# Residue replacements in a minibinder against a Botryosphaeriaceae ankyrin repeat protein

The target was an ankyrin repeat-containing domain protein from Botryosphaeriaceae.

Target sequence: MASPDEHHAQLNEKHQLIMDTCRSGDLGALQQLFIDCNITEGYPPVQPRGDLAKSPAPVTADLLETAVGHKHPEIVAFLLKTILTSTLSSCCTPTNPTSCSTNSTRGGALSEACDGGRTDPTIPDYLLDHGAAASEATGGPRGAPLGSAILGGQPVQLIQKMVAKGVPVSGIHVTLCLTARRADALQVLLESPSLRLSQEDAKKHLERVKEMGDDKLTAAISNHIEKAALGEKSEKRKWWAVFK

Starting binder sequence: MKKFTKKDVEELIKKIKYKNGGKASKQTVKIVKKLTKYKTEDDLLFAASFITNPFERRIVLKAIWDKYRN

The predicted pose of the binder on its target:
Amino acid sequence: MASPDEHHAQLNEKHQLIMDTCRSGDLGALQQLFIDCNITEGYPPVQPRGDLAKSPAPVTADLLETAVGHKHPEIVAFLLKTILTSTLSSCCTPTNPTSCSTNSTRGGALSEACDGGRTDPTIPDYLLDHGAAASEATGGPRGAPLGSAILGGQPVQLIQKMVAKGVPVSGIHVTLCLTARRADALQVLLESPSLRLSQEDAKKHLERVKEMGDDKLTAAISNHIEKAALGEKSEKRKWWAVFK
Amino acid sequence: MKKFTKKDVEELIKKIKYKNGGKASKQTVKIVKKLTKYKTEDDLLFAASFITNPFERRIVLKAIWDKYRN
């Protein structure tokens, strides 16, 4: 009974069953499937979907995204306890760009948790505490977790936490705050040390938010421009003092 | 180069109506129909920022964000 095609069909069936069980939210059945399939600690964090010959278990990121997307926090907690925390931040295999691209279009579990119009930060906050690292900006669409949090209406405290944990801030995140009219999030991003926002770009943003007629956004950008100018003058003063 | 097509506009209006109880405000529809004329993600996002209905604005911003992600 051990032809390669029959073996692959059996593994694919088990793979699909694990995904279906995760989707349905049956924690007990999922736990039993992990036992039956010998899925224990040290389970590889990433498997190409096309390489079912090595394991019946789905890619860890797909399991987490499924549990998050179908709102099963008990399954999220179970998966995090069973799987190494570093797998939460990866959406790519090291050797397969096609597999990486597929996982990137779904985003990471953190991006999925922030998405979809939900404002409840419980799952994103839990993921951040369990190693869903900010470096996902390099493993998926440009700054997808932070962008999703801004557009998904996540509270500013979650955005602060992402930035504090080292999520890189770029010009696109500033644009998202402006266009979503989120002055609260904008203040947090403007204070990030990773943001490279030129005075030219800041002045362009100022003109746009004035056209939008948003006083809070206008004040935040104006304050940033003024503080950057004062910081520049302070650096010049230090420099001149050295020559004394 | 990714652009908003006429088909994208039609799908987005359907999505807004689906999520908003079968309705989309006249202002939102007018702005969404004009999205085909913009060439960059930045200009698309800026145009959408003028949508006054915050739920419809979020749907449109999300559609633009999703289109420009790989």

Nothing was measured in the lab: every structure and outcome here was a computational prediction.

1. Binder Asp43 to Asn removed a charge in helix 3 that had formed a salt bridge with target Arg208. When binding was examined, the prediction was a gain over the starting design, and this mutant became the current lead. Asn43 met the same arginine through a hydrogen bond. A neutral polar partner apparently sufficed, although the contacts did not explain why it did better.

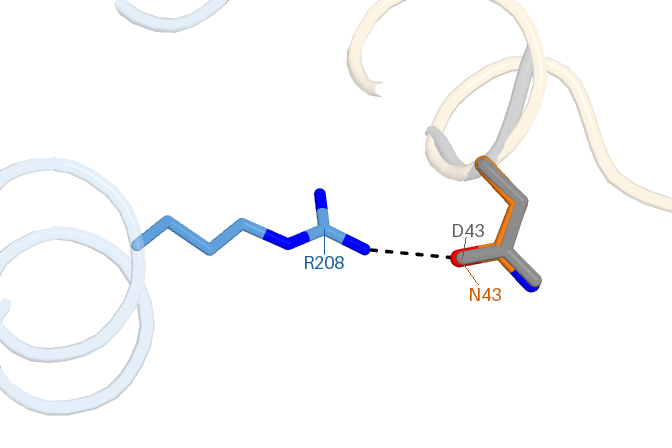
Binder Asp43 to Asn beside target Arg208, with the old binder laid onto the new pose, the old side chain gray, the new one orange and the target residue blue. These views use one predicted model apiece and draw its polar contacts as dashes; some don't hold up in repeat predictions, and the text doesn't count them.

2. Binder Phe46 to Met replaced a helix 3 ring that lay against target Arg208, Glu211 and Met212. This mutant was predicted to bind far more weakly than the current lead. It could not be placed on the target with confidence. Methionine is hydrophobic too, but its flexible chain was probably a poor substitute for a broad, flat ring.

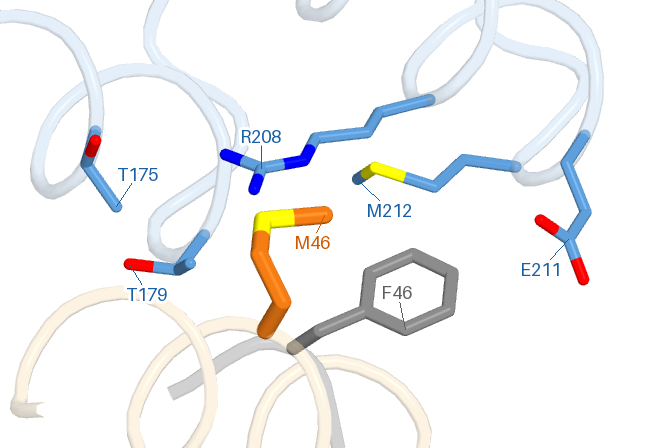
Binder Phe46 to Met, with target Thr175, Thr179, Arg208, Glu211 and Met212.

3. Binder Leu45 to His changed a helix 3 residue nestled against target Thr175, Leu176 and Thr179. The computed call was greatly weakened binding relative to the current lead, and no reliable complex emerged. The target's leucine and threonine methyl groups likely suited an aliphatic side chain better than a polar ring.

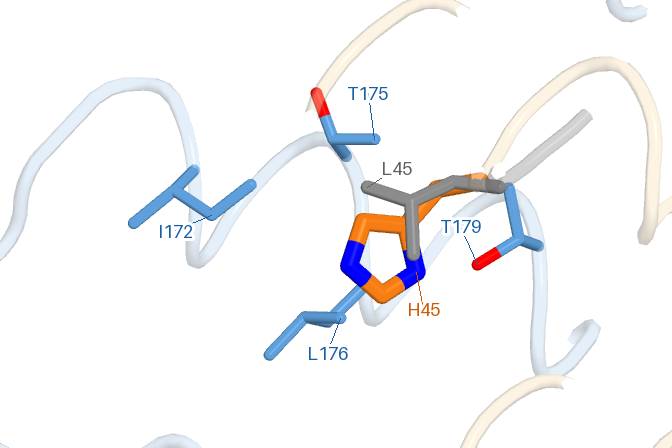
Binder Leu45 to His, with target Ile172, Thr175, Leu176 and Thr179.

4. Binder Ser49 to Val altered a small helix 3 residue that touched target Thr179 and shared a backbone hydrogen bond with target Arg181. Modelling of binding showed a large loss against the current lead. The binder's placement became uncertain, possibly because a branched side chain crowded a spot where the two proteins came close.

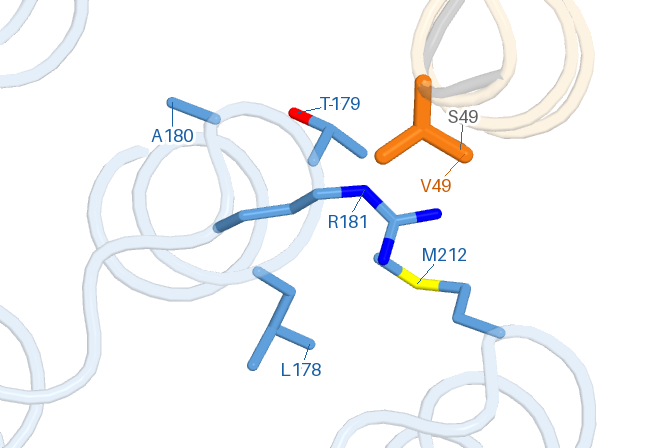
Binder Ser49 to Val, laid onto the earlier design's pose, with target Leu178, Thr179, Ala180, Arg181 and Met212.

5. Binder Leu45 to Arg put a long, charged side chain in place of the leucine facing target Thr175, Leu176 and Thr179. This binder was expected to bind much more weakly than the current lead and had no dependable pose. Together with the histidine mutant, it suggested that this patch needed a nonpolar partner of about leucine's size.

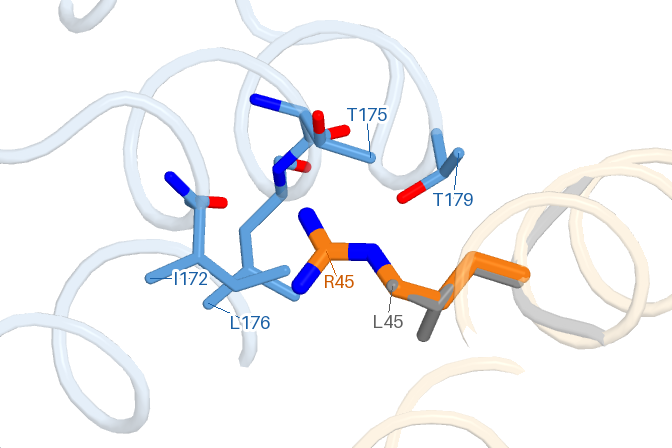
Binder Leu45 to Arg, laid onto the earlier design's pose, with target Ile172, Thr175, Leu176 and Thr179.

6. Binder Leu61 to Phe enlarged a helix 4 residue in contact with target Leu151, Thr179 and Ala180. Predicted binding was sharply weakened relative to the current lead, and the complex was too uncertain to show new contacts. Since both side chains are hydrophobic, the ring's size or shape was the likelier problem.

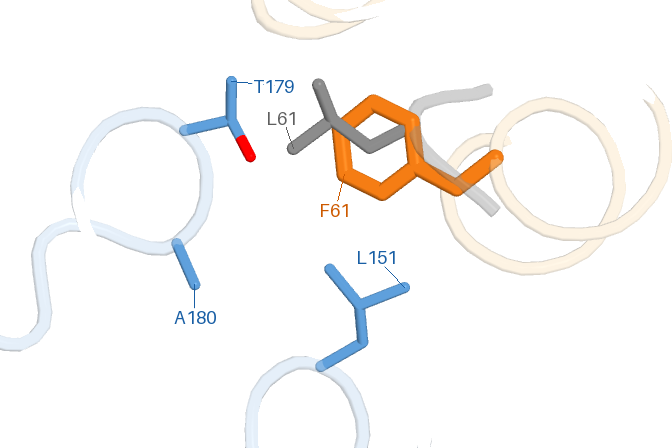
Binder Leu61 to Phe, with target Leu151, Thr179 and Ala180.

7. Binder Phe46 to Arg exchanged the ring resting on target Arg208, Glu211 and Met212 for a positive side chain. The computed result was a large loss of binding relative to the current lead, with no trustworthy bound arrangement. Arginine could in principle have paired with target Glu211, but as with methionine, losing the aromatic surface probably mattered more.

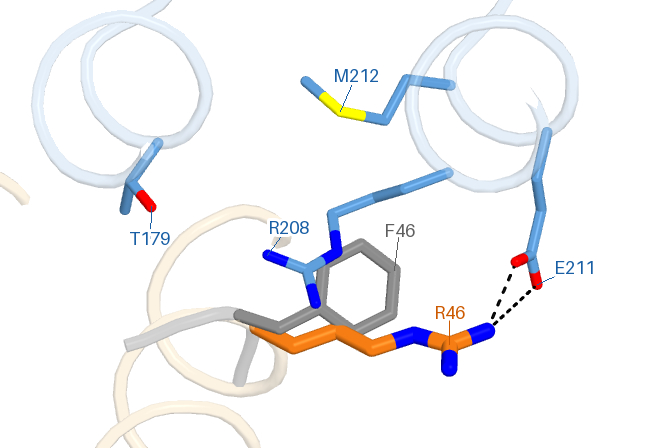
Binder Phe46 to Arg, with target Thr179, Arg208, Glu211 and Met212.

8. Binder Trp65 to Gln replaced a bulky helix 4 residue that, in the current lead, leaned on target Ala144 and Leu176. The mutant was modelled as binding far more weakly than the lead, and its position on the target was unresolved. A polar amide presumably made a poor cover for these nonpolar side chains.

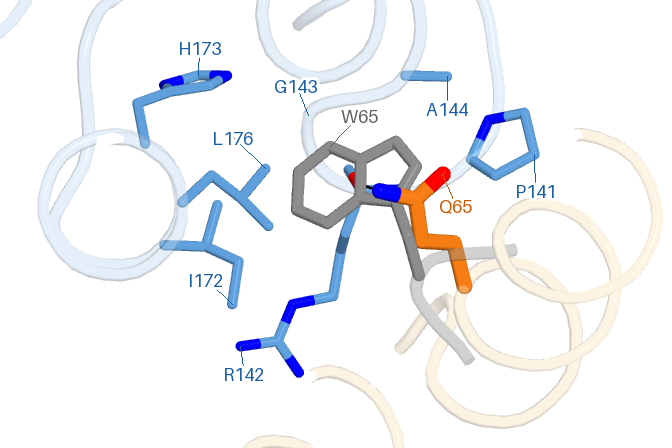
Binder Trp65 to Gln, with target Pro141, Arg142, Gly143, Ala144, Ile172, His173 and Leu176.

9. Binder Trp65 to Phe put a smaller aromatic at the same position, beside target Ala144 and Leu176. The predicted call was improved binding over the current lead, and the replacement was carried forward with Asn43. Phe65 kept both contacts and also reached target Gly147, Leu151 and Ile172. The single ring may have settled more snugly into this hydrophobic patch, though tryptophan had also touched those additional residues in the starting design.

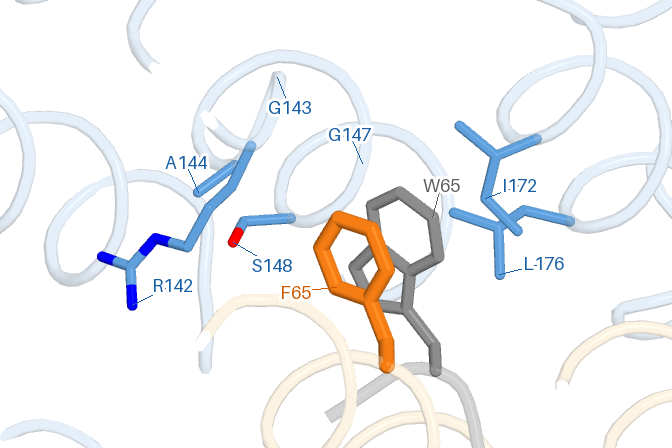
Binder Trp65 to Phe, with target Arg142, Gly143, Ala144, Gly147, Ser148, Ile172 and Leu176.

10. Binder Asn20 to Val changed a loop residue that only grazed target Arg23. Examination of binding gave a large predicted loss relative to the current lead. Val20 made no consistent target contact, the binder shifted, and the salt bridge from binder Lys19 to target Asp62 disappeared. Asparagine can adopt backbone turns that valine resists, so the effect may have come through the shape of the loop.

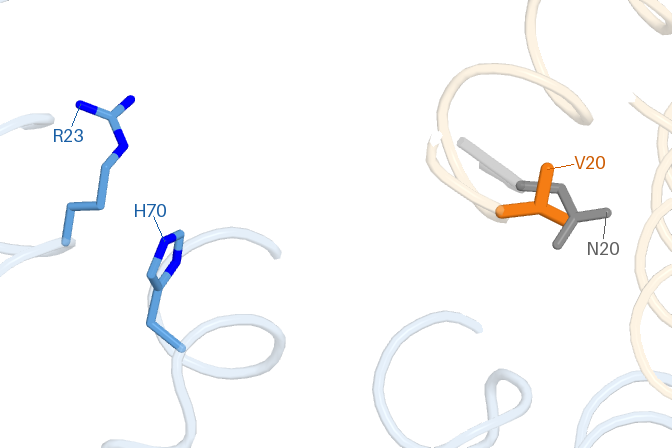
Binder Asn20 to Val, with target Arg23 and His70.

11. Binder Lys19 to Leu removed a helix 1 side chain that lay against target Asp62 and formed salt bridges with it and with target Glu65. This mutant was predicted to bind much more weakly than the current lead and yielded no convincing complex. Leucine cannot pair with acidic residues, but a disturbance of the binder's own structure near the loop was also a possible cause.

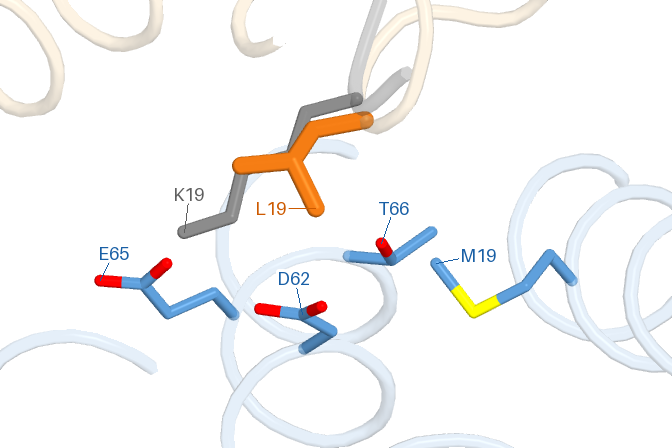
Binder Lys19 to Leu, with target Met19, Asp62, Glu65 and Thr66.

12. Binder Ser49 to Thr added a methyl group to a residue that now touched target Thr179 and Met212 and retained its backbone hydrogen bond with target Arg181. Computed binding was severely weakened relative to the current lead, with no reliable placement. Threonine keeps the hydroxyl but branches like valine, which pointed to bulk near the backbone as the difficulty in both mutants.

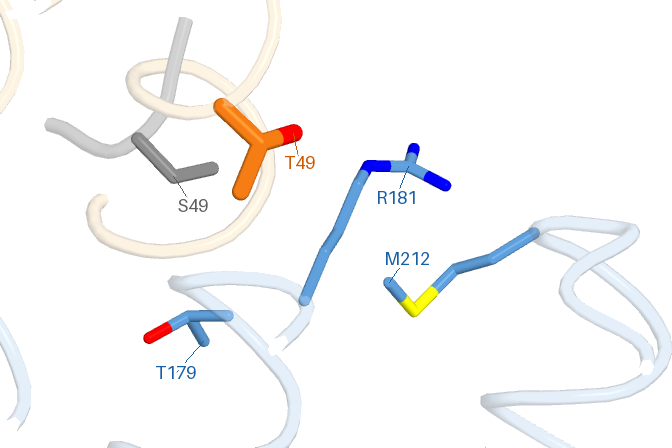
Binder Ser49 to Thr, with target Thr179, Arg181 and Met212.

13. Binder Tyr18 to Ile replaced a helix 1 residue that contacted target His15, Gln16 and Met19 and had a backbone hydrogen bond with that glutamine. The modelled result was a gain in binding over the current lead, so Ile18 joined Asn43 and Phe65 in the lead. Ile18 had no lasting target contact, and the salt bridge from binder Lys19 to target Asp62 was lost. These changes did not explain the gain. They did suggest that this patch was dispensable, and that losing the salt bridge did not alone account for the results at binder positions 19 and 20.

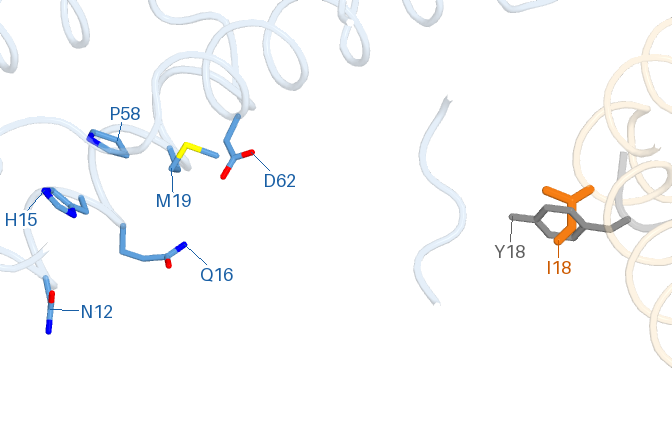
Binder Tyr18 to Ile, with target Asn12, His15, Gln16, Met19, Pro58 and Asp62.

14. Binder Phe46 to Trp enlarged the ring that now sat against target Arg208 and Met212. This binder was expected to bind about as strongly as the current lead and was not carried forward. Trp46 kept both contacts and added target Thr175, Leu178 and Thr179. Binder Arg69 gained a hydrogen bond to the backbone of target Arg142, while binder Asn43 lost its bond to target Arg208. These changes may have cancelled out, and the contrast with methionine and arginine supported a need for an aromatic ring here.

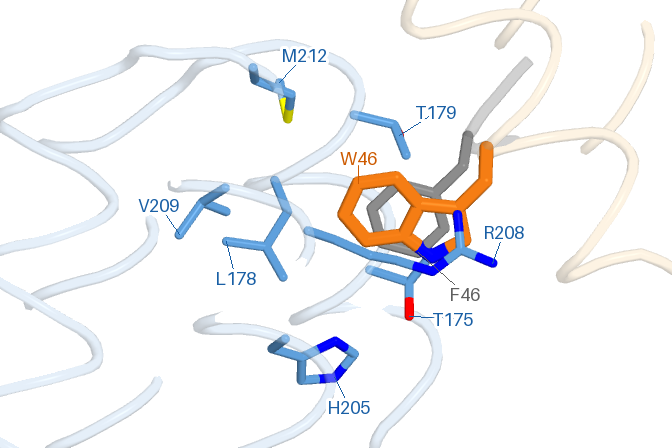
Binder Phe46 to Trp, with target Thr175, Leu178, Thr179, His205, Arg208, Val209 and Met212.

15. Binder Phe65 to Ser put a small polar residue in place of the ring covering target Ala144, Gly147, Leu151, Ile172 and Leu176. The prediction was greatly weakened binding relative to the current lead. Ser65 merely brushed target Leu151, and binder Lys62 lost contact with that leucine. Binder Arg69 also no longer lay against the like-charged target Arg142. As with glutamine, poor coverage of the hydrophobic patch was the likely cause.

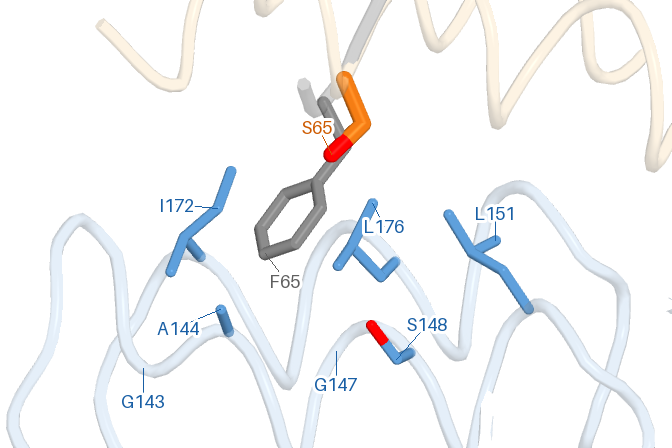
Binder Phe65 to Ser, with target Gly143, Ala144, Gly147, Ser148, Leu151, Ile172 and Leu176.

16. Binder Ser49 to Gly removed the side chain touching target Thr179 and Met212, at the site of the backbone hydrogen bond with target Arg181. Predicted binding came out roughly level with the current lead, which was retained. Gly49 kept only the hydrogen bond. Binder Phe46 gained a contact with target His205, and binder Leu45 lost one with target Thr179. Set beside valine and threonine, this suggested that small size mattered more here than the hydroxyl.

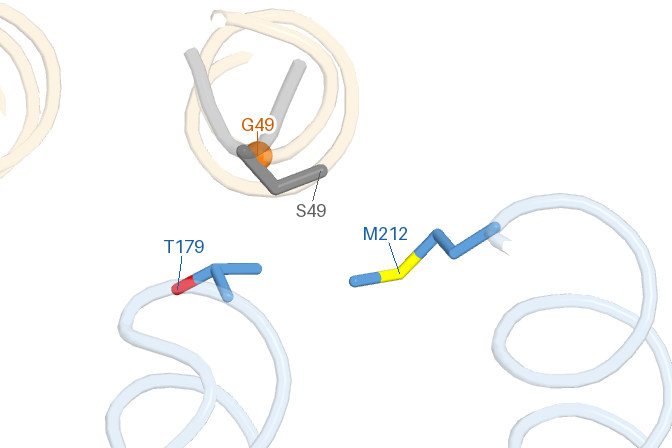
Binder Ser49 to Gly, with target Thr179 and Met212.

The best design overall was mutant 13, which combined Asp43 to Asn, Trp65 to Phe and Tyr18 to Ile. It was predicted to bind far better than the starting design, with a confidently modelled interface.

Final binder sequence: MKKFTKKDVEELIKKIKIKNGGKASKQTVKIVKKLTKYKTEDNLLFAASFITNPFERRIVLKAIFDKYRN

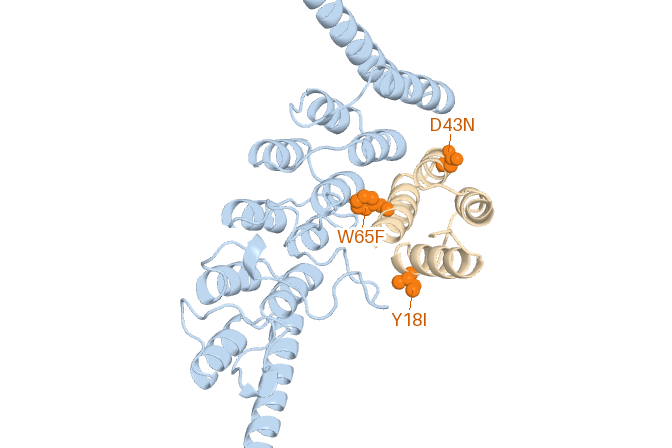
The whole final complex, with the target pale blue, the binder pale orange and the side chains that differ from the start as orange spheres.

The predictions favored a largely hydrophobic interface carried by binder helices 3 and 4. In helix 3, they favored leucine at position 45 against target Thr175, Leu176 and Thr179, and an aromatic ring, Phe or Trp, at 46 against target Arg208 and Met212. Binder position 49 called for a small residue, Ser or Gly, with a backbone hydrogen bond to target Arg181. At binder position 43, neutral Asn was preferred to Asp as the partner for target Arg208.

In helix 4, they favored leucine at position 61 against target Leu151, Thr179 and Ala180, and Phe over Trp at 65 on the patch around target Ala144, Leu151, Ile172 and Leu176. Binder Lys62 formed a salt bridge with target Asp115, though its contribution was not tested. Away from this face, Ile was preferred to Tyr at binder position 18, and binder Lys19 and Asn20 were better retained than replaced with Leu and Val respectively. On the binding face itself, the predictions argued against polar or charged side chains at 45, polar ones at 65, nonaromatic ones at 46, branching at 49 and a bulky ring at 61.